Sequence edits to a minibinder against a DUF924 domain-containing protein

The binder covers a largely helical surface of a DUF924 domain-containing protein from Pseudomonadota, where hydrophobic side chains mix with polar ones, and reaches both ends of the target chain. All structures and binding outcomes here are computed rather than measured.

Target sequence: MFSVMPLVHAEGPGHRERLERVVALAERIAREVPEPLRPLHEFSAGQARGHLDVITRFGRFPHRNPILGRASTPEEEAYLAKGDFVHQRRMP

Starting binder, 67 residues in three helices: SKKSKLSKEEIFEIIETLLLLFAAFGAKGEDIERYLKLAAKEFDLSKEDYELLQKSAKEALKIYKNQ

Predicted structure:
């Protein structure tokens, strides 16, 4: 079990790098699993990549701004208004 | 690619990594159990191994329950 998984949501220094390592592992495993399991593993790798993209773009998860009591930037407001969030997608 | 038999350690690494990814990125216990049943069939897991992985899944969900 790799040591960075508990920290995949920990915003701040090193967050993007930890997600990059998680994405690399998840994508490697998706290539290695038997075909019947591959769609679920590909979905999970895509979830990891989607979360990485949000952190790369904003440095934080904008959907958490209201819960954390922090103001959203105009770019984050546009993102939130679209409503297509990776964290809300369902496993197939 | 190889079609060689995976070791028990490799199988557990694959399954436990996915369990942590599911827990971290919002999968529900029902989805995790569905995956475990599919993996148990695909890898021909013993009842003992299946139950150990169910325990691992519960631990993973505890780690991320408020994320």
């Amino acid at each position: 079990m790799f040591s960075v998984m508990p920290l995949v949501h920990a915003e701040g220094p090193g967050h993007r790098e930890r997600l990059e390592r998680v994405v690399a592992l998840a994508e490697r495993i998706a290539r290695e699993v038997p075909e019947p399991l591959r769609p679920l593993h590909e979905f999970s790798a895509g979830q990891a990549r989607g979360h990485l993209d949000v952190i790369t773009r904003f440095g934080r998860f904008p959907h958490r701004n209201p819960i954390l009591g922090r103001a959203s930037t105009p770019e984050e407001e546009a993102y939130l208004a679209k409503g297509d969030f990776v964290h809300q997608r369902r496993m197939p | 690619s190889k079609k060689s038999k995976l070791s028990k350690e490799e199988i557990f690494e694959i399954i436990e990594t996915l369990l942590l990814l599911f827990a971290a990125f919002g999968a529900k216990g029902e989805d995790i159990e569905r995956y475990l049943k599919l993996a148990a069939k695909e890898f021909d897991l013993s009842k003992e191994d299946y139950e150990l992985l169910q325990k691992s899944a519960k631990e993973a969900l505890k780690i991320y329950k408020n994320q």

Each round edits the template, meaning the best design so far, and is compared with it.

Round 1 combines L21P, L38T and Y64V, and the binding prediction is a large loss. In the template, L21 rests against target M5, A26 and S44, L38 against target L37, and Y64 against target M5, P6 and H9. The variant cannot be placed reliably. Proline probably disrupts helix 1, although its effect is not isolated.

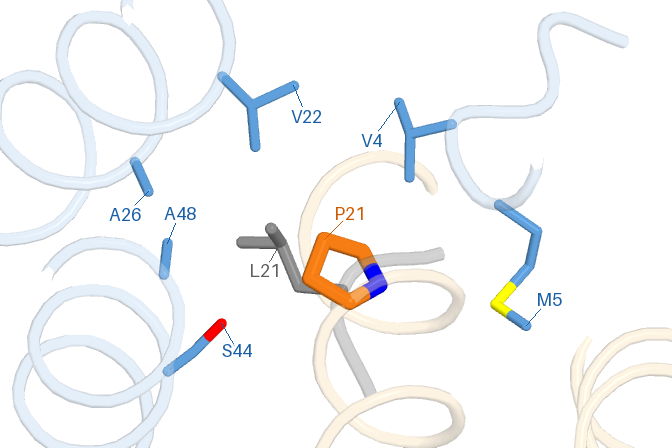
L21P near target M5, A26 and S44, with the old side chain gray, the new one orange and target residues blue. In every panel, a dashed line is a polar contact in that particular model; some don't hold up in repeat predictions, and the text doesn't count them.

Once L20Y is in the sequence in round 2, predicted affinity is lower. Leucine lies against target M1 and M5. The larger ring may fit poorly in this template, but there is no dependable pose to confirm that.

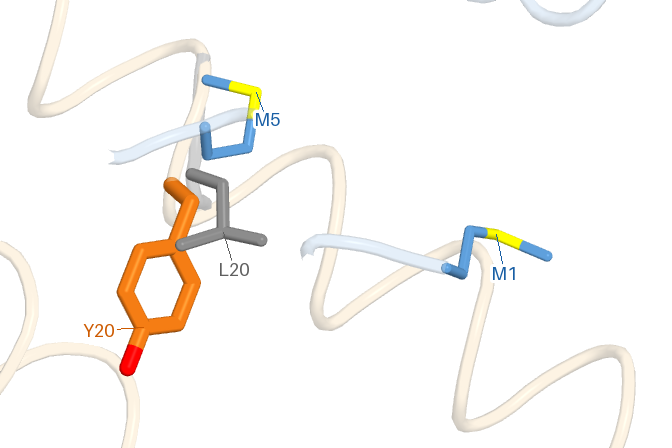
L20Y beside target M1 and M5.

With F22H and A39G in round 3, the binder ends up with much worse predicted binding. F22 contacts target S44 and M91, while A39 grazes target L37. The variant's placement is uncertain; a more polar ring and a glycine that loosens helix 2 could both contribute.

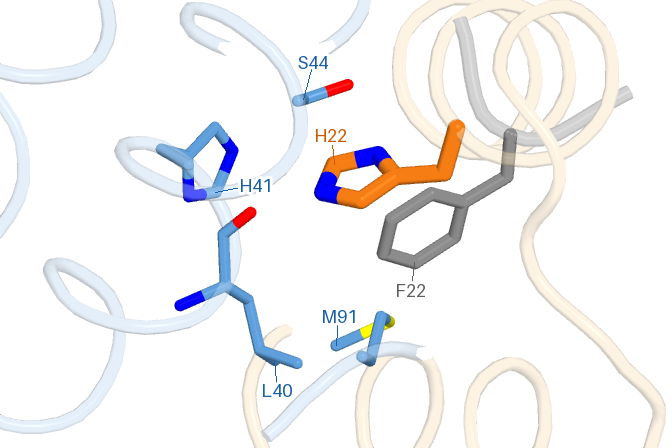
F22H with target L40, H41, S44 and M91.

Following A27Q in round 4, the binder is expected to bind more tightly. This loop alanine has no lasting contact, whereas glutamine reaches target F43 and hydrogen bonds to the backbone of target M91. Its length and amide tip plausibly tether the target's tail. A27Q enters the template.

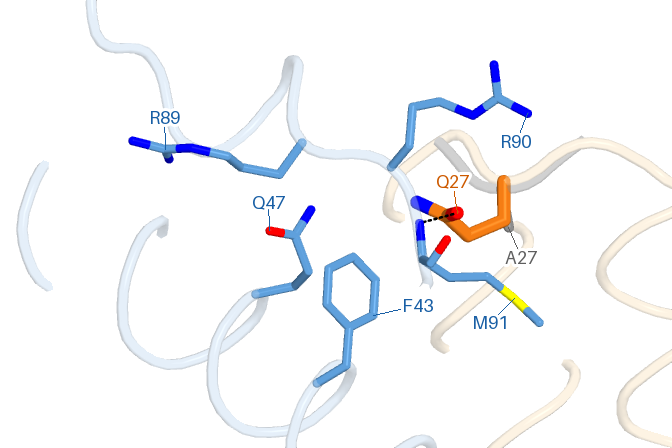
A27Q with target F43, R90 and M91.

Under S4L in round 5, modelled affinity moves sharply downward. Serine makes no consistent contact, and leucine only brushes target E32. The binder shifts, separating I14 from target V33 and T17 from target L25 and I29. Why this peripheral edit moves helix 1 is unclear.

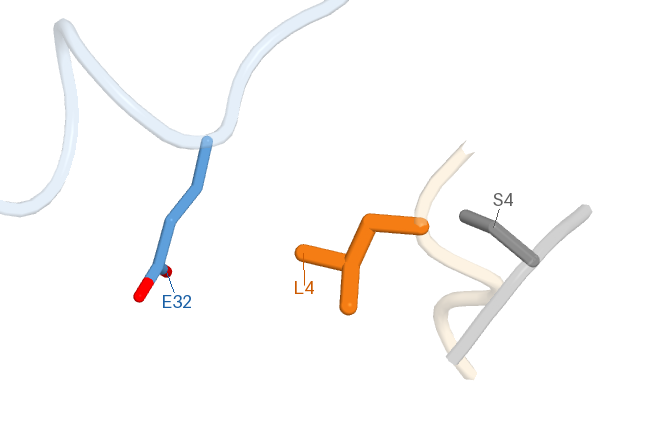
S4L beside target E32.

In round 6, the E42D variant's computed affinity decreases greatly. Glutamate on helix 2 leans on target P36 and L37, which the shorter aspartate scarcely reaches. Binder L38 also loses target L37, amid other gains and losses. With charge unchanged, lost packing is a likely cause.

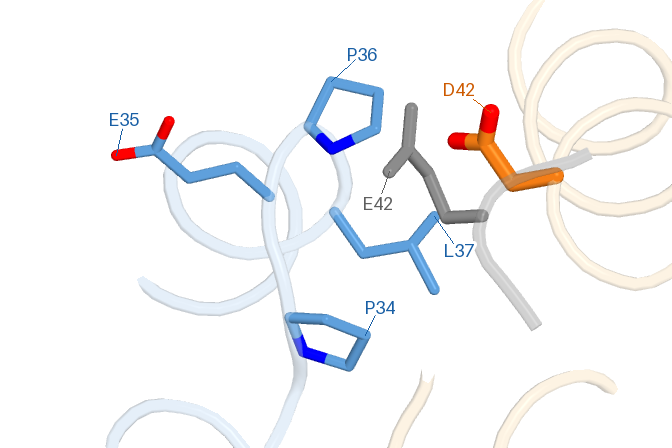
E42D with target P34, P36 and L37.

The binding prediction for Q27F with Y64I in round 7 is a large loss. Phenylalanine contacts target F43 and M91 but cannot make glutamine's hydrogen bond. Isoleucine touches target M5, giving up tyrosine's hydrogen bond to that residue's backbone and its contacts with target P6 and H9. Either edit could be responsible.

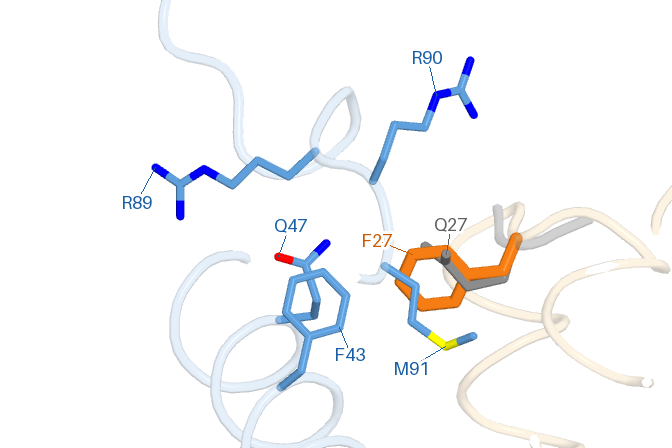
Q27F with target F43, R90 and M91.

Once E13D and Y64D are introduced in round 8, expected affinity is lower. Position 13 loses target F2, and D64 touches target M5 without the tyrosine's hydrogen bond or its packing against target P6 and H9. Shorter reach may matter at either site.

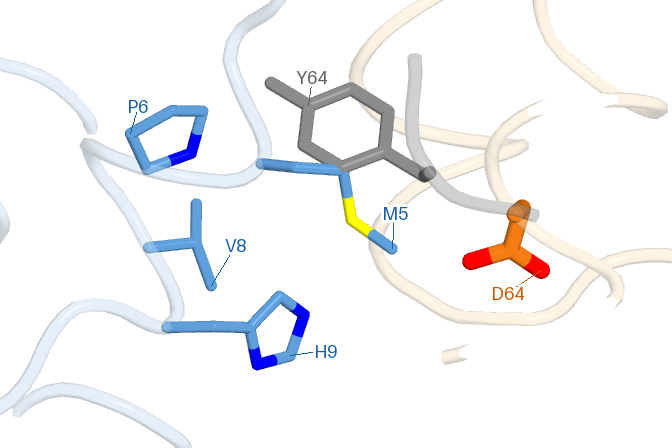
Y64D with target M5, P6 and H9.

As for E13I and E16Y in round 9, the binder is predicted to bind about as well as before. Neither new side chain engages the target consistently, which suggests that the contact between binder E13 and target F2 is dispensable. The template is unchanged.

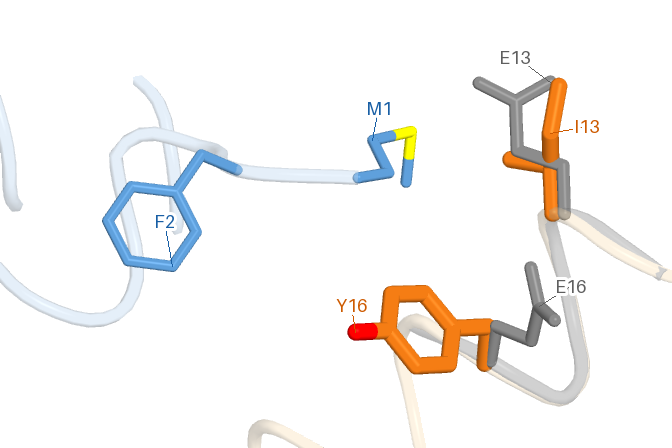
E13I and E16Y with target M1 and F2.

Following F22W, F25A and E42F in round 10, the binder is expected to bind far less tightly. Alanine removes the ring that lies against target Q47, A48 and H51. The other edits add bulk where F22 meets target F43, S44 and M91, and where E42 meets target P36 and L37. No trustworthy pose emerges, so the causes remain unresolved.

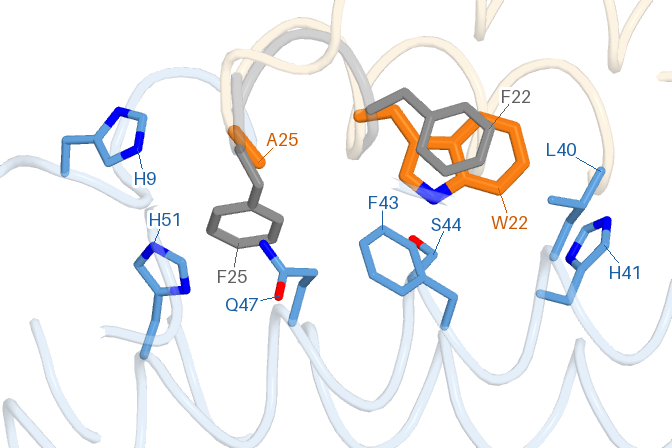
F25A and F22W, overlaid on the template's pose, with target F43, S44, Q47 and H51.

Under E10R in round 11, predicted affinity moves upward. Glutamate has no regular partner, while arginine forms a salt bridge with target E32, despite the nearby positive charge of target R28. Binder F25 also gains contacts with target L19 and V22 and a backbone hydrogen bond to target Q47, so the benefit may be partly indirect. E10R is carried forward.

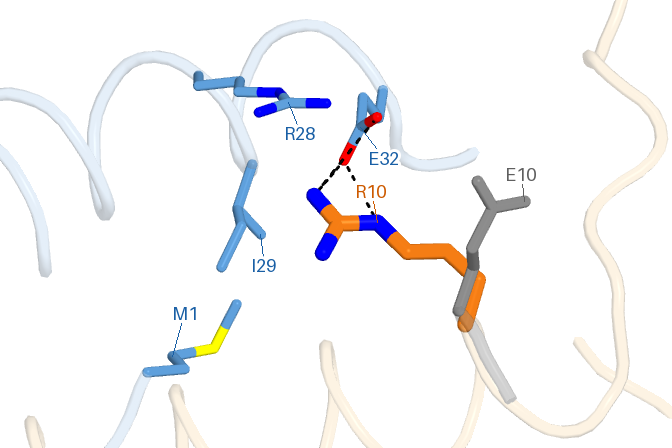
E10R with target R28, I29 and E32.

In round 12, the computed affinity of the variant carrying L18Q and F22L increases. Glutamine keeps leucine's contact with target H41 and adds hydrogen bonds to target S44 and the backbone of target L40. The smaller L22 retains target F43 and M91 but leaves target S44, which binder L21 now touches. F25 loses its round 11 gains. Satisfying polar groups on this target helix may explain the result, though neither edit is tested alone. Both join the template.

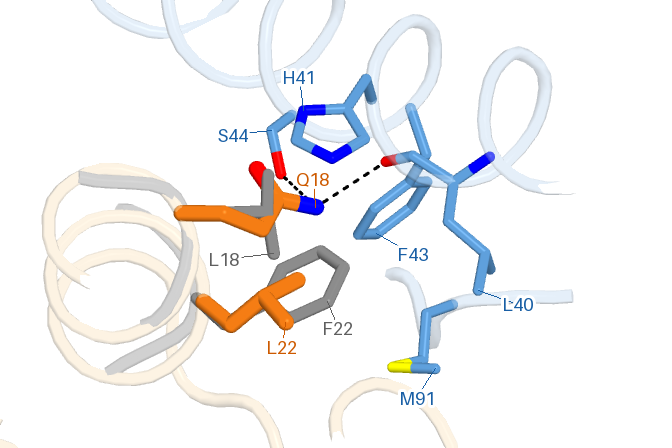
L18Q and F22L with target L40, H41, F43, S44 and M91.

The binding prediction for F25L in round 13 is a loss. Leucine still meets target Q47 and H51 but misses target A48, and binder Y64 loses target P6. The broad aromatic ring appears to fill this site better.

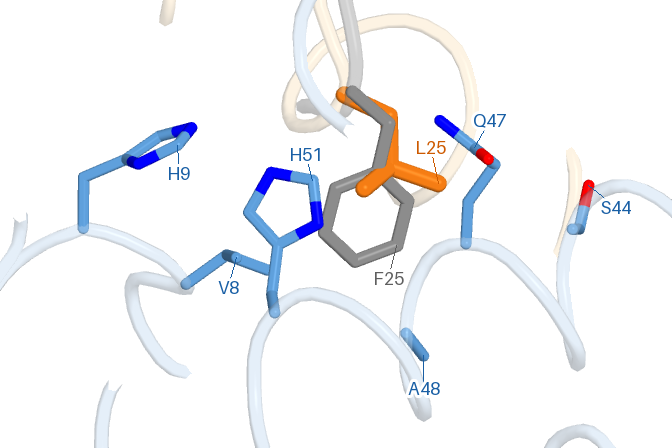
F25L with target Q47, A48 and H51.

Once R10E restores the original glutamate in round 14, predicted affinity is essentially unchanged. The salt bridge to target E32 disappears, as does the close approach to target R28. Attraction and repulsion may roughly cancel, and the extra F25 contacts that accompanied arginine in round 11 are already absent. The template keeps R10.

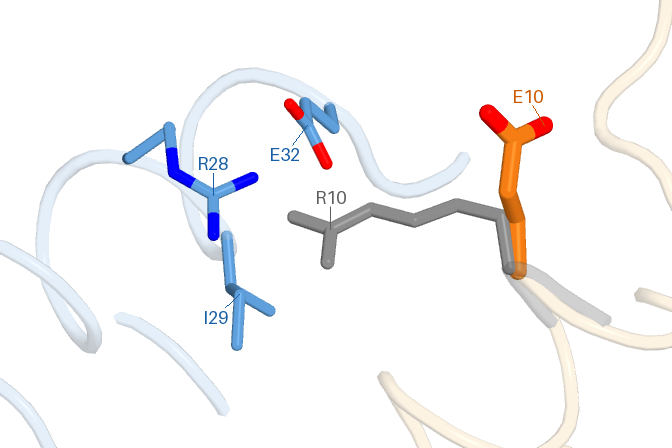
R10E with target R28, I29 and E32.

With L20Y, E42V and I63E in round 15, the binder ends up with better predicted binding. Tyrosine extends leucine's contact with target M5 to target M1 and S3. Valine keeps target P36 and L37 and adds target P34, a fitting match for this nonpolar patch. E63 hydrogen bonds to target S3 and touches target M5, where isoleucine had no persistent contact, while Y64 loses its hydrogen bond. Since L20Y alone was unfavorable in round 2, it may depend on its surroundings or be outweighed by its companions. All three enter the template.

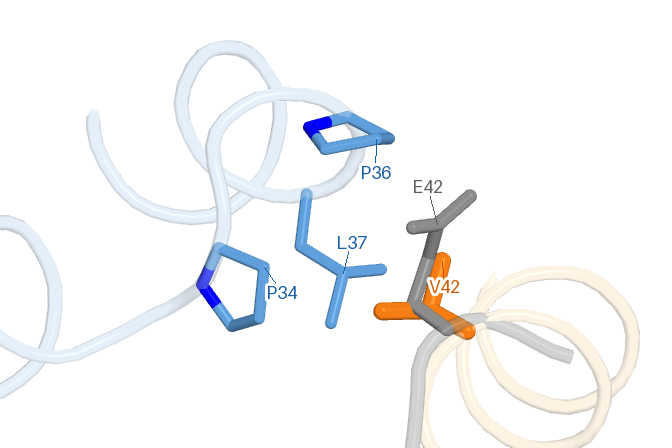
E42V with target P34, P36 and L37.

Following Q18E, Y20F and Y35N in round 16, the binder is expected to bind less tightly. E18 keeps the hydrogen bond to target S44 but loses the one to the target L40 backbone, consistent with a carboxylate lacking a donor. F20 retains only target M1. N35 keeps target L40 but gives up target L37 and H41, including the hydrogen bond to the histidine. Any of these losses could contribute.

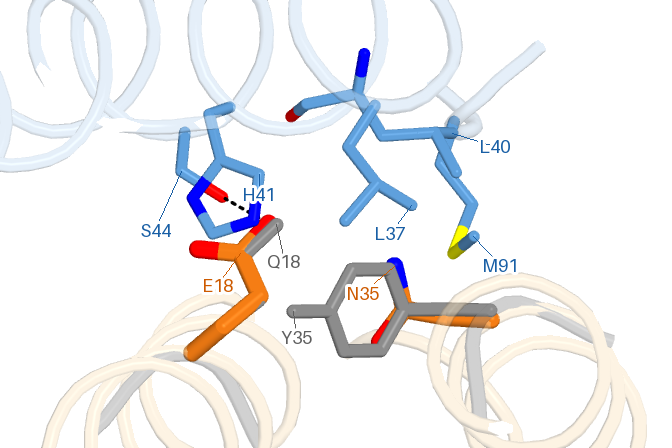
Q18E and Y35N with target L37, L40, H41 and S44.

The best design overall is the round 15 template, carrying E10R, L18Q, L20Y, F22L, A27Q, E42V and I63E. It is predicted to bind far better than the starting binder, and its interface is modelled with confidence.

Final sequence: SKKSKLSKERIFEIIETQLYLLAAFGQKGEDIERYLKLAAKVFDLSKEDYELLQKSAKEALKEYKNQ

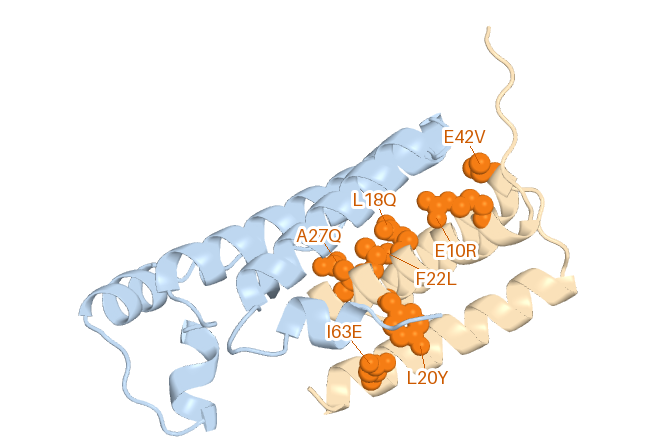
The final complex, with the target pale blue, the binder pale orange and side chains that differ from the start as orange spheres.

The predictions favor a mostly hydrophobic face on binder helix 1, with I14 and T17 against target I29, L21 against target V4 and S44, and an aromatic F25 against target Q47, A48 and H51. Within that face, they favor an amide at 18, paired with leucine at 22, to hydrogen bond with target L40 and S44. Glutamine at 27, reaching the backbone of the target's tail, is the clearest individual gain, whereas the benefit of arginine at 10 depends on context. On evidence from combined edits, helix 2 is best served by tyrosine at 35 beside target H41 and a compact nonpolar residue at 42 over target P34, P36 and L37, while Y20, E63 and Y64 cover the target's N-terminal segment. The predictions disfavor aspartate at 42, a smaller side chain at 25 and leucine at 4. Less certainly, they argue against proline or glycine within the contacting helices, histidine or tryptophan at 22, and removing the hydrogen-bond donors at 18, 27 and 35.